Reading an antibody interface on a DUF3168 domain protein

An arginine on one strand of this target faces the antibody with two different partners at once, an aromatic ring and an acid. Around it lie exposed tryptophans, a run of acidic and amide side chains, and a small greasy patch. The target is a DUF3168 domain-containing protein, and the binder is an antibody Fv with a heavy chain (HC) and a light chain (LC). Every structure and every effect described here was computed by a model, and none has been tested at the bench.

Target sequence: MDVIGLAAEALKPISDEGTIVQQGWYDESLKRLHVTLWKLRDTEDAHSDDECEIEAASIQVNIWSRSDQQTLVKRIKRLMKKNGFLFQEGNDQTETDTGIFINAMRFLILKEAEETEE

Starting antibody: VH: EVQLQQSGPELVKPGASVKMSCKASGYTFTRYFMHWVKQKPGQGLEWIGYIFPRNGNTKYNEKFKGKATLTSDKSSSTAYMELSSLTSEDSAVYYCARDPSFDYWGQGTLVTVSA VL: DIVMTQSPATLSVTPGDRVSLSCRASQSVLGAVHWYRQKSHESPRLLIKYAKQLQSGIPSRFSGSGSGSDFTLSINSVEPEDVGVYYCQNVYNSPYTFGSGTKLEIK

Co-folded model of the target and the binder:
């Protein structure tokens, strides 16, 4: 299961409207509102290949901007839910030393192992 | 290699406060929630809450609101938990653990509250 | 809050036995359950994540099953090193509650 690809496809309506949606984390070079998709890993050891077929994954969707983006948050939640993602947590705060506002959303997707053909 | 190194044991008096640390290494500290878990001697595990080190925001189990305060320092990759107004019910081992699967745990910090 | 109910509280077994430990959630958590073993004076060790995924480095005699609200940890041939307390944990949403544990001991 390609959780980043699934999430990017789920958010295609907002990216088609011109919102930057990309894999990764805060990109200071953009200097504008952008949405990032980050797959949370269980280990930083890049050599654990036994997880090729992921039946469950946590993904963090962050909005990076100058202010609280609750309208976009609600829309992202709706799009993600429509595409099989479970919303777990929201976490919204300005990072004090940079002035960057972060709307952080944690989603979980679960699929049965025998359903996956990748 | 991911490691969570916790501060040493604390012997404290009722009514005092204690602050313990959890130093993370081997991964990008600001991209994962850090969870805290309590275990009283001979008892089960209780989830206390988490902190998101990127923005410093927290979420608490309602049971621990007002008792525990979670903070972090991005520059030192260290999460902290402070327990206030200590009573004997706070005597426990306290663990930090990394989100999302809790695959890495600190070794625990023993807090003993003794009159 | 999601309550995780584990049974039995204590399970006494002989090495080589096949055992099953039960964990029931008070509401559906889909498959968002982790299982841990804790040996005396140690941190919990993750065995099974998301109900069914065996953690890297855990022996294949451990397996997890279930979905929705009923979950089982199975050990197909208990070894003496498997003595400890087994916890399930809700990882569906916060608070991320643990079960009360099942103590596995060798008789």
């Amino acid at each position: 299961m390609d959780v980043i690809g699934l999430a990017a496809e789920a958010l295609k309506p907002i990216s088609d409207e011109g919102t930057i949606v990309q894999q990764g984390w805060y990109d200071e070079s953009l200097k504008r509102l952008h949405v990032t998709l980050w797959k949370l890993r269980d280990t930083e050891d890049a050599h654990s290949d036994d997880e090729c077929e992921i039946e469950a994954a946590s993904i963090q969707v962050n909005i990076w901007s100058r202010s609280d983006q609750q309208t976009l948050v609600k829309r992202i939640k709706r799009l993600m839910k429509k595409n099989g993602f479970l919303f777990q947590e929201g976490n919204d705060q300005t990072e004090t030393d940079t002035g960057i506002f972060i709307n952080a959303m944690r989603f979980l997707i679960l699929k049965e192992a025998e359903e996956t053909e990748e | 290699e991911v490691q969570l190194q916790q501060s040493g044991p604390e012997l404290v008096k009722p009514g005092a406060s204690v602050k313990m640390s959890c130093k993370a290494s081997g991964y990008t500290f600001t991209r994962y929630f850090m969870h805290w878990v309590k275990q009283k001697p001979g008892q089960g595990l209780e989830w206390i809450g988490y902190i998101f080190p990127r923005n410093g925001n927290t979420k608490y189990n309602e049971k621990f609101k007002g008792k525990a305060t979670l903070t972090s320092d991005k520059s030192s990759s260290t999460a902290y938990m402070e327990l206030s107004s200590l009573t004997s019910e706070d005597s426990a081992v306290y663990y930090c653990a990394r989100d999302p699967s809790f695959d890495y745990w600190g070794q625990g910090t023993l807090v003993t509250v003794s009159a | 809050d999601i309550v995780m109910t584990q049974s039995p509280a204590t399970l006494s077994v002989t090495p080589g036995d096949r055992v099953s430990l039960s964990c029931r959630a008070s509401q559906s958590v889909l498959g968002a359950v982790h299982w841990y073993r804790q040996k005396s004076h140690e941190s919990p060790r993750l065995l099974i994540k998301y109900a069914k995924q065996l953690q890297s480095g855990i022996p294949s005699r451990f397996s997890g099953s279930g979905s929705g609200s009923d979950f089982t940890l199975s050990i197909n041939s208990v070894e003496p090193e498997d003595v400890g307390v087994y916890y399930c944990q809700n990882v569906y949403n916060s608070p991320y509650t643990f079960g009360s544990g099942t103590k596995l001991e060798i008789k």

Residues are numbered sequentially along each chain. The arginine is target R106, and in the starting model HC F33 packed against it while HC D99 formed a salt bridge with it. Target W25, W38 and W64 lay under the heavy chain, target E89, N91, Q93 and E95 ran beneath HC CDR2 and part of LC CDR3, and target I54, A56, L108 and L110 formed the greasy patch near LC CDR2. Each variant was built on the current lead and replaced it only if it was predicted to be better.

The first variant carried the mutation HC F33L, in CDR1, where the phenylalanine packed on target R106. It was predicted to be severely damaging, and the lead stayed as it was. The model could not place this variant with confidence, so its contacts cannot be read. Leucine is smaller and has no aromatic ring to lay against the arginine, which may be the reason.

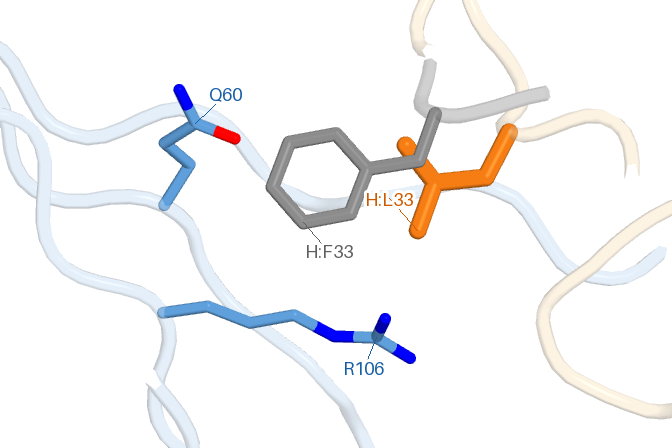
HC F33L beside target Q60 and R106, with the old side chain in gray, the new one in orange and the target's residues in blue. Only one of the repeated predictions is pictured each time, with dashes for its possible hydrogen bonds; some don't hold up in repeat predictions, and the text doesn't count them.

Next came LC S94N, in CDR3, where the serine hydrogen-bonded to target E89. The variant was expected to be a far weaker binder, and it was dropped. Again there was no trustworthy placement. Asparagine can also hydrogen-bond, so its greater bulk is the likelier problem.

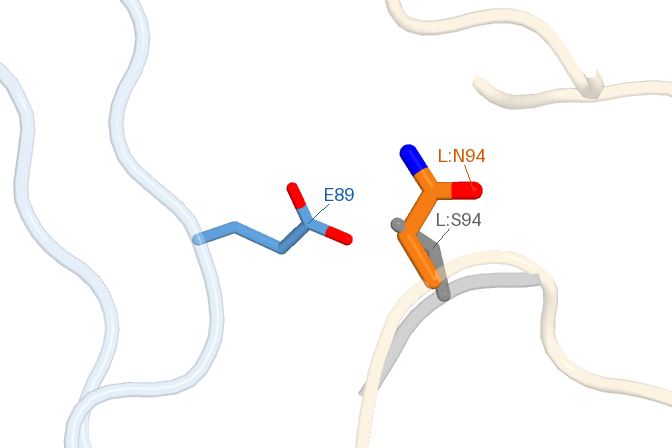
LC S94N beside target E89.

HC Y32S changed a CDR1 tyrosine that packed on target L40. The model predicted a large loss, and the lead was kept. No reliable pose emerged, but serine is too small to replace the contact a tyrosine ring makes with leucine, which probably contributed.

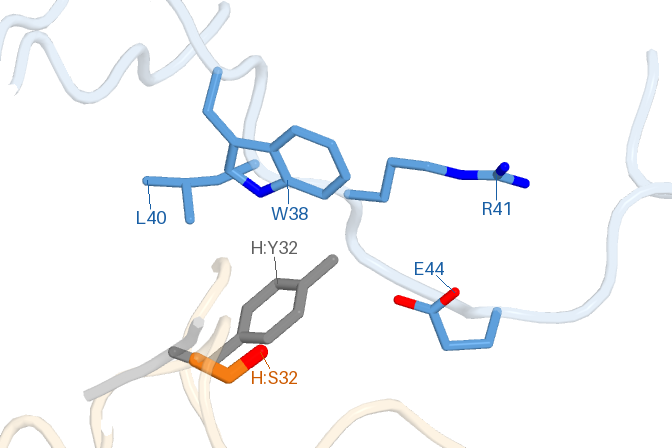
HC Y32S, laid onto the earlier design's pose, near target W38, L40, R41 and E44.

LC Q53M altered a CDR2 glutamine that only grazed target E55 and A56. This variant was predicted to be advantageous and became the current lead. The methionine packed on target C52, I54 and A56, and HC F52 picked up a contact with target N91. A flexible, nonpolar side chain probably suits this greasy patch better than an amide does.

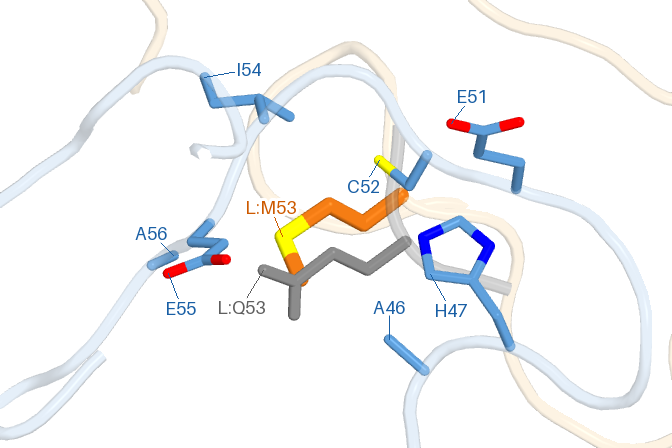
LC Q53M near target A46, H47, E51, C52, I54, E55 and A56.

In LC Y96E, the mutation replaced a CDR3 tyrosine that both packed on target E89 and hydrogen-bonded to it. The prediction was strongly damaging, so the lead did not change. The variant had no dependable pose. The likely fault is charge, since a glutamate here would face another glutamate.

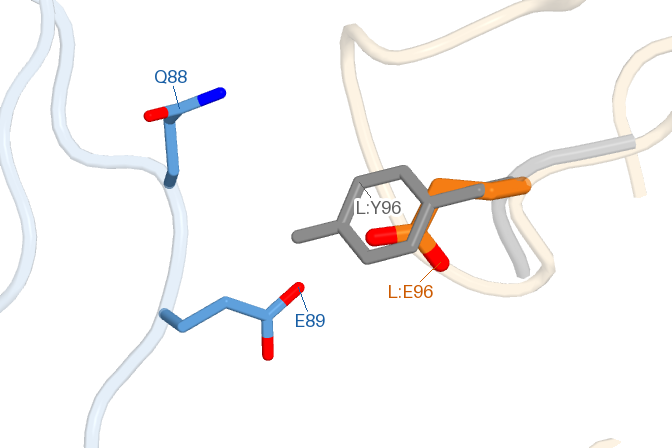
LC Y96E, laid onto the earlier design's pose, near target Q88 and E89.

HC R31I replaced a CDR1 arginine that packed on target W25 and W38. The variant was expected to bind much more weakly, and the lead held. Its placement was too uncertain to interpret. Isoleucine is shorter and uncharged, so it probably cannot cover the two tryptophans as the arginine did.

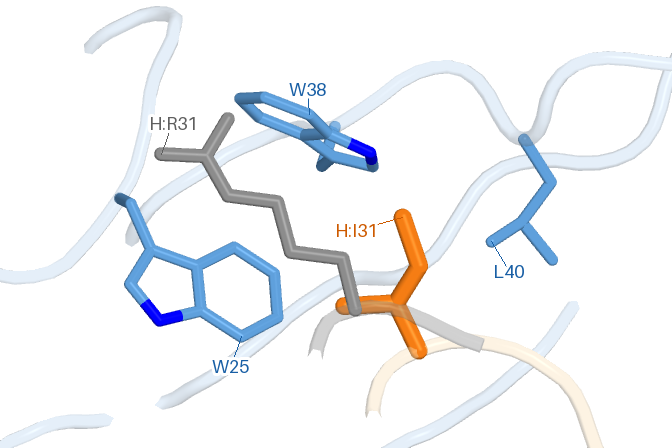
HC R31I near target W25, W38 and L40.

HC F33D returned to the ring on target R106, which in the current lead also touched target E89. The variant was predicted to be damaging and was not adopted. The aspartate did form a salt bridge with R106, but the whole pose shifted: HC R31 left target W25 and came close to target R41, a like charge, and HC Y32 lost its contacts with target L40 and R41. One plausible reading is that the new ion pair did not make up for the lost aromatic surface.

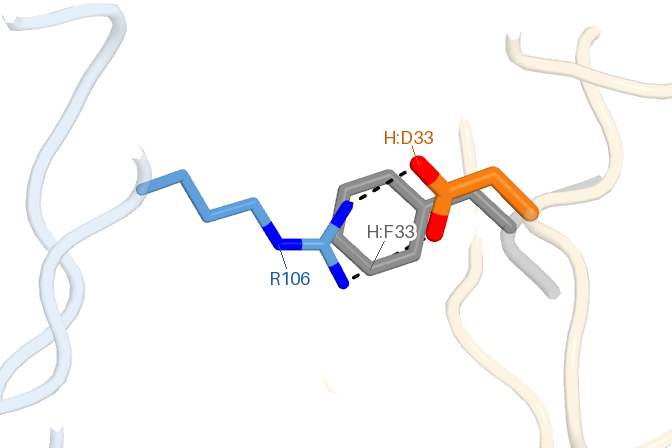
HC F33D near target R106, with the old binder laid onto the new pose.

The next variant combined three mutations: HC S101H in CDR3, where the serine hydrogen-bonded to target D42; LC L54T in CDR2, where the leucine only brushed target A46; and LC Y92I in CDR3, where the tyrosine packed on target L86 and its backbone hydrogen-bonded to target Q88. Together they were predicted to be tolerated, with no real change, so the lead was retained. The histidine kept the bond to D42, the threonine touched nothing steadily, and the isoleucine made only slight contact with target Q88 and L108. LC L30 moved onto target L86, which may have offset part of the loss at position 92.

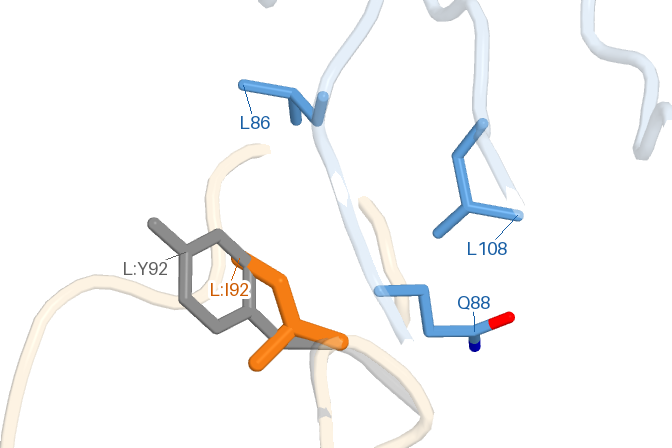
LC Y92I near target L86, Q88 and L108.

HC D99W removed the CDR3 aspartate that was salt-bridged to target R106. A steep loss was predicted, and the variant was set aside. No confident pose was available. Tryptophan is large and cannot pair with the arginine's charge, which is the simplest explanation.

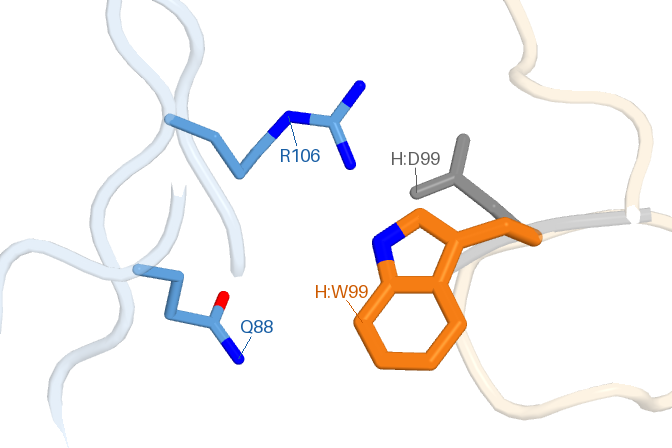
HC D99W, laid onto the earlier design's pose, near target Q88 and R106.

HC D103A concerned a CDR3 aspartate lying close to target D42, two negative charges side by side. The variant was expected to be a stronger binder and became the current lead. The alanine barely reached D42, while HC V2, R98 and Y104 all gained contacts with target E44, including a salt bridge from R98. Relief of the repulsion between the two acids is the likely cause.

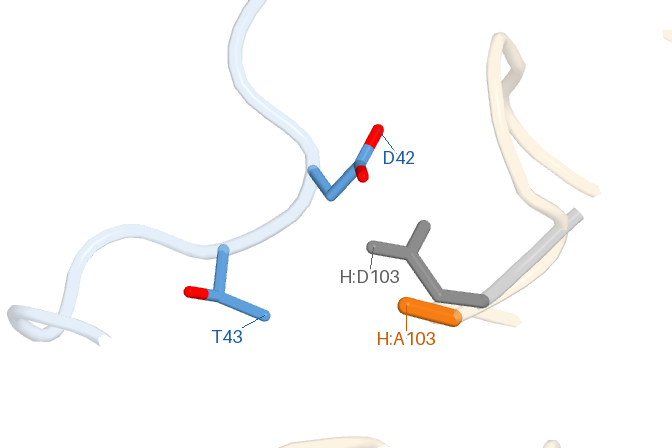
HC D103A near target D42 and T43.

HC F52V shortened a CDR2 phenylalanine that packed on target W25, N91 and A104. This was predicted to be highly damaging, and the lead survived. The valine only skimmed N91, and HC K74 lost its salt bridge with target E95. Valine is probably too small to fill the space the ring occupied.

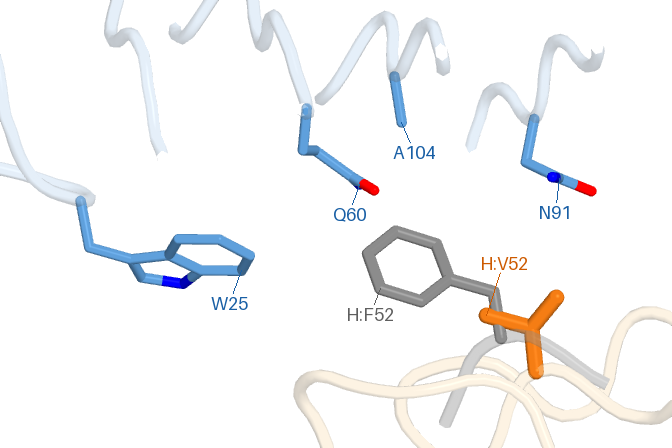
HC F52V near target W25, Q60, N91 and A104.

LC L30D changed a CDR1 leucine at the edge of the interface, in faint contact with target L110. The mutation was predicted to be tolerated, neither gain nor loss, and the lead was unchanged. The aspartate kept the same faint contact, and HC K59 packed on target E89. So little rested on this side chain that its chemistry may hardly matter.

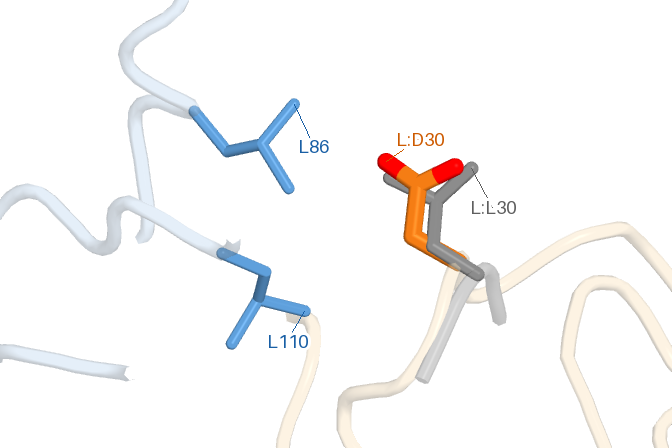
LC L30D near target L86 and L110.

HC T30I altered a CDR1 threonine that just reached target W25. The variant was expected to be a weaker binder and was not kept. The isoleucine touched W25 as lightly as before, and the only listed loss was the distant contact between HC V2 and target E44. The contacts do not explain the result.

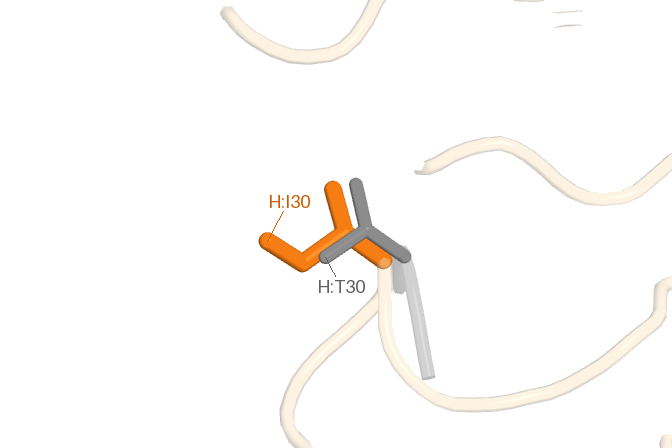
HC T30I, with no target residue close enough to be drawn.

Another triple variant joined HC N55F in CDR2, where the asparagine packed on target Q93; LC Y50L in CDR2, where the tyrosine packed on target A56, L108 and L110; and LC Y92F in CDR3, where the tyrosine packed on target L86. The combination was predicted to be badly damaging, and the lead stood. HC F55 packed on target W64 and I102, but LC L50 made only weak contacts, LC F92 kept a backbone hydrogen bond to target Q88 without the packing on L86, and the pose shifted, costing HC R31 and Y32 their contacts with target W25 and L40. The lost aromatic packing at LC 50 may have contributed, though the three mutations cannot be separated.

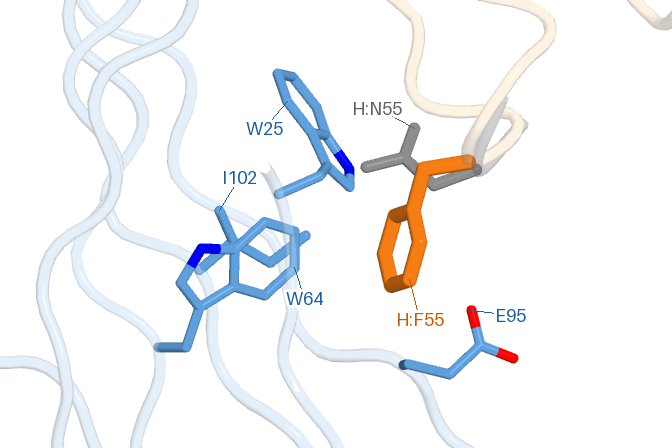
HC N55F near target W25, W64, E95 and I102, with the old binder laid onto the new pose.

Three mutations came together again: HC F33Y, where the ring packed on target E89 and R106; HC R54L in CDR2, where the arginine packed on target W64, E95 and I102 and was salt-bridged to E95; and LC L30D, at the faint contact with target L110. This variant was predicted to be advantageous and became the current lead. The tyrosine kept the packing and added a hydrogen bond to target N91. The leucine gave up the salt bridge and settled on target W25, W64 and I102, a nonpolar surface that probably suits it. L30D alone had changed nothing, so the gain more likely came from the heavy chain, but F33Y and R54L were not tested apart.

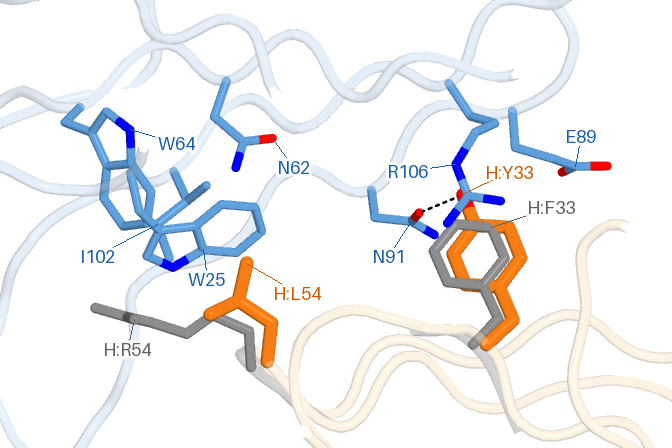
HC R54L and HC F33Y near target W25, N62, W64, E89, N91, I102 and R106.

HC N55D changed the CDR2 asparagine, which hydrogen-bonded to the backbone of target N91 and packed on target Q93. The variant was predicted to be damaging, and the lead remained. The aspartate bonded to N91 and packed on target T94, but HC Y33 lost its hydrogen bond to N91 and HC F52 its packing there. A negative charge is probably unwelcome so near the target's acidic residues.

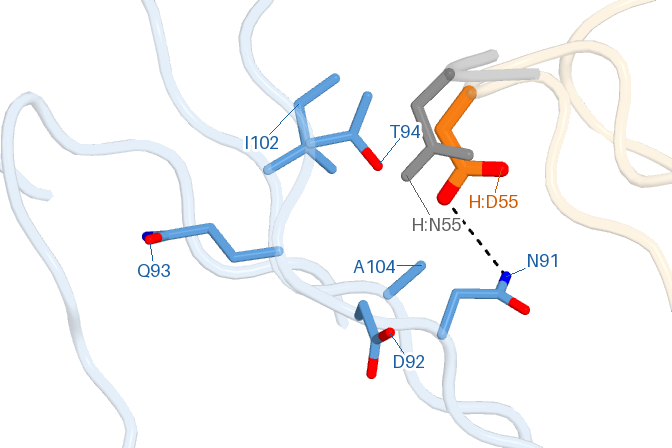
HC N55D near target N91, D92, Q93, T94, I102 and A104.

The best design overall was therefore the lead carrying LC Q53M, HC D103A, HC F33Y, HC R54L and LC L30D, predicted to be a far stronger binder than the starting antibody.

Final antibody: VH: EVQLQQSGPELVKPGASVKMSCKASGYTFTRYYMHWVKQKPGQGLEWIGYIFPLNGNTKYNEKFKGKATLTSDKSSSTAYMELSSLTSEDSAVYYCARDPSFAYWGQGTLVTVSA VL: DIVMTQSPATLSVTPGDRVSLSCRASQSVDGAVHWYRQKSHESPRLLIKYAKMLQSGIPSRFSGSGSGSDFTLSINSVEPEDVGVYYCQNVYNSPYTFGSGTKLEIK

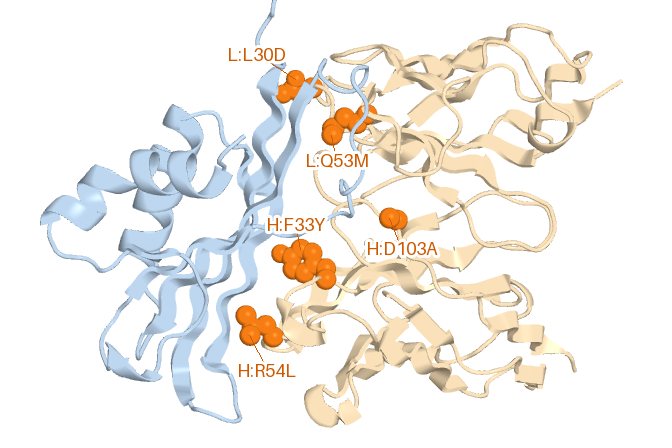
The whole final complex, with the target in pale blue, the binder in pale orange and the side chains that differ from the start as orange spheres.

For this target, the predictions favor an aromatic residue at HC 33, against R106 and E89. Leucine and aspartate both fared poorly there, while tyrosine appeared in a successful combination. They also favor keeping tyrosine at HC 32 over L40, arginine at HC 31 over the tryptophans, phenylalanine at HC 52, and aspartate at HC 99 to pair with R106. At HC 55, asparagine looks better than aspartate; phenylalanine failed there only in company. Leucine at HC 54 seems to suit the W25, W64 and I102 surface, with the caveat that it was never tested alone. On the light chain, the predictions favor a nonpolar side chain at position 53, serine at 94 and tyrosine at 96, while position 30 looks permissive and position 92 remains unresolved. The main things to avoid are acids facing E89 or D42, and small side chains where a ring covers the target.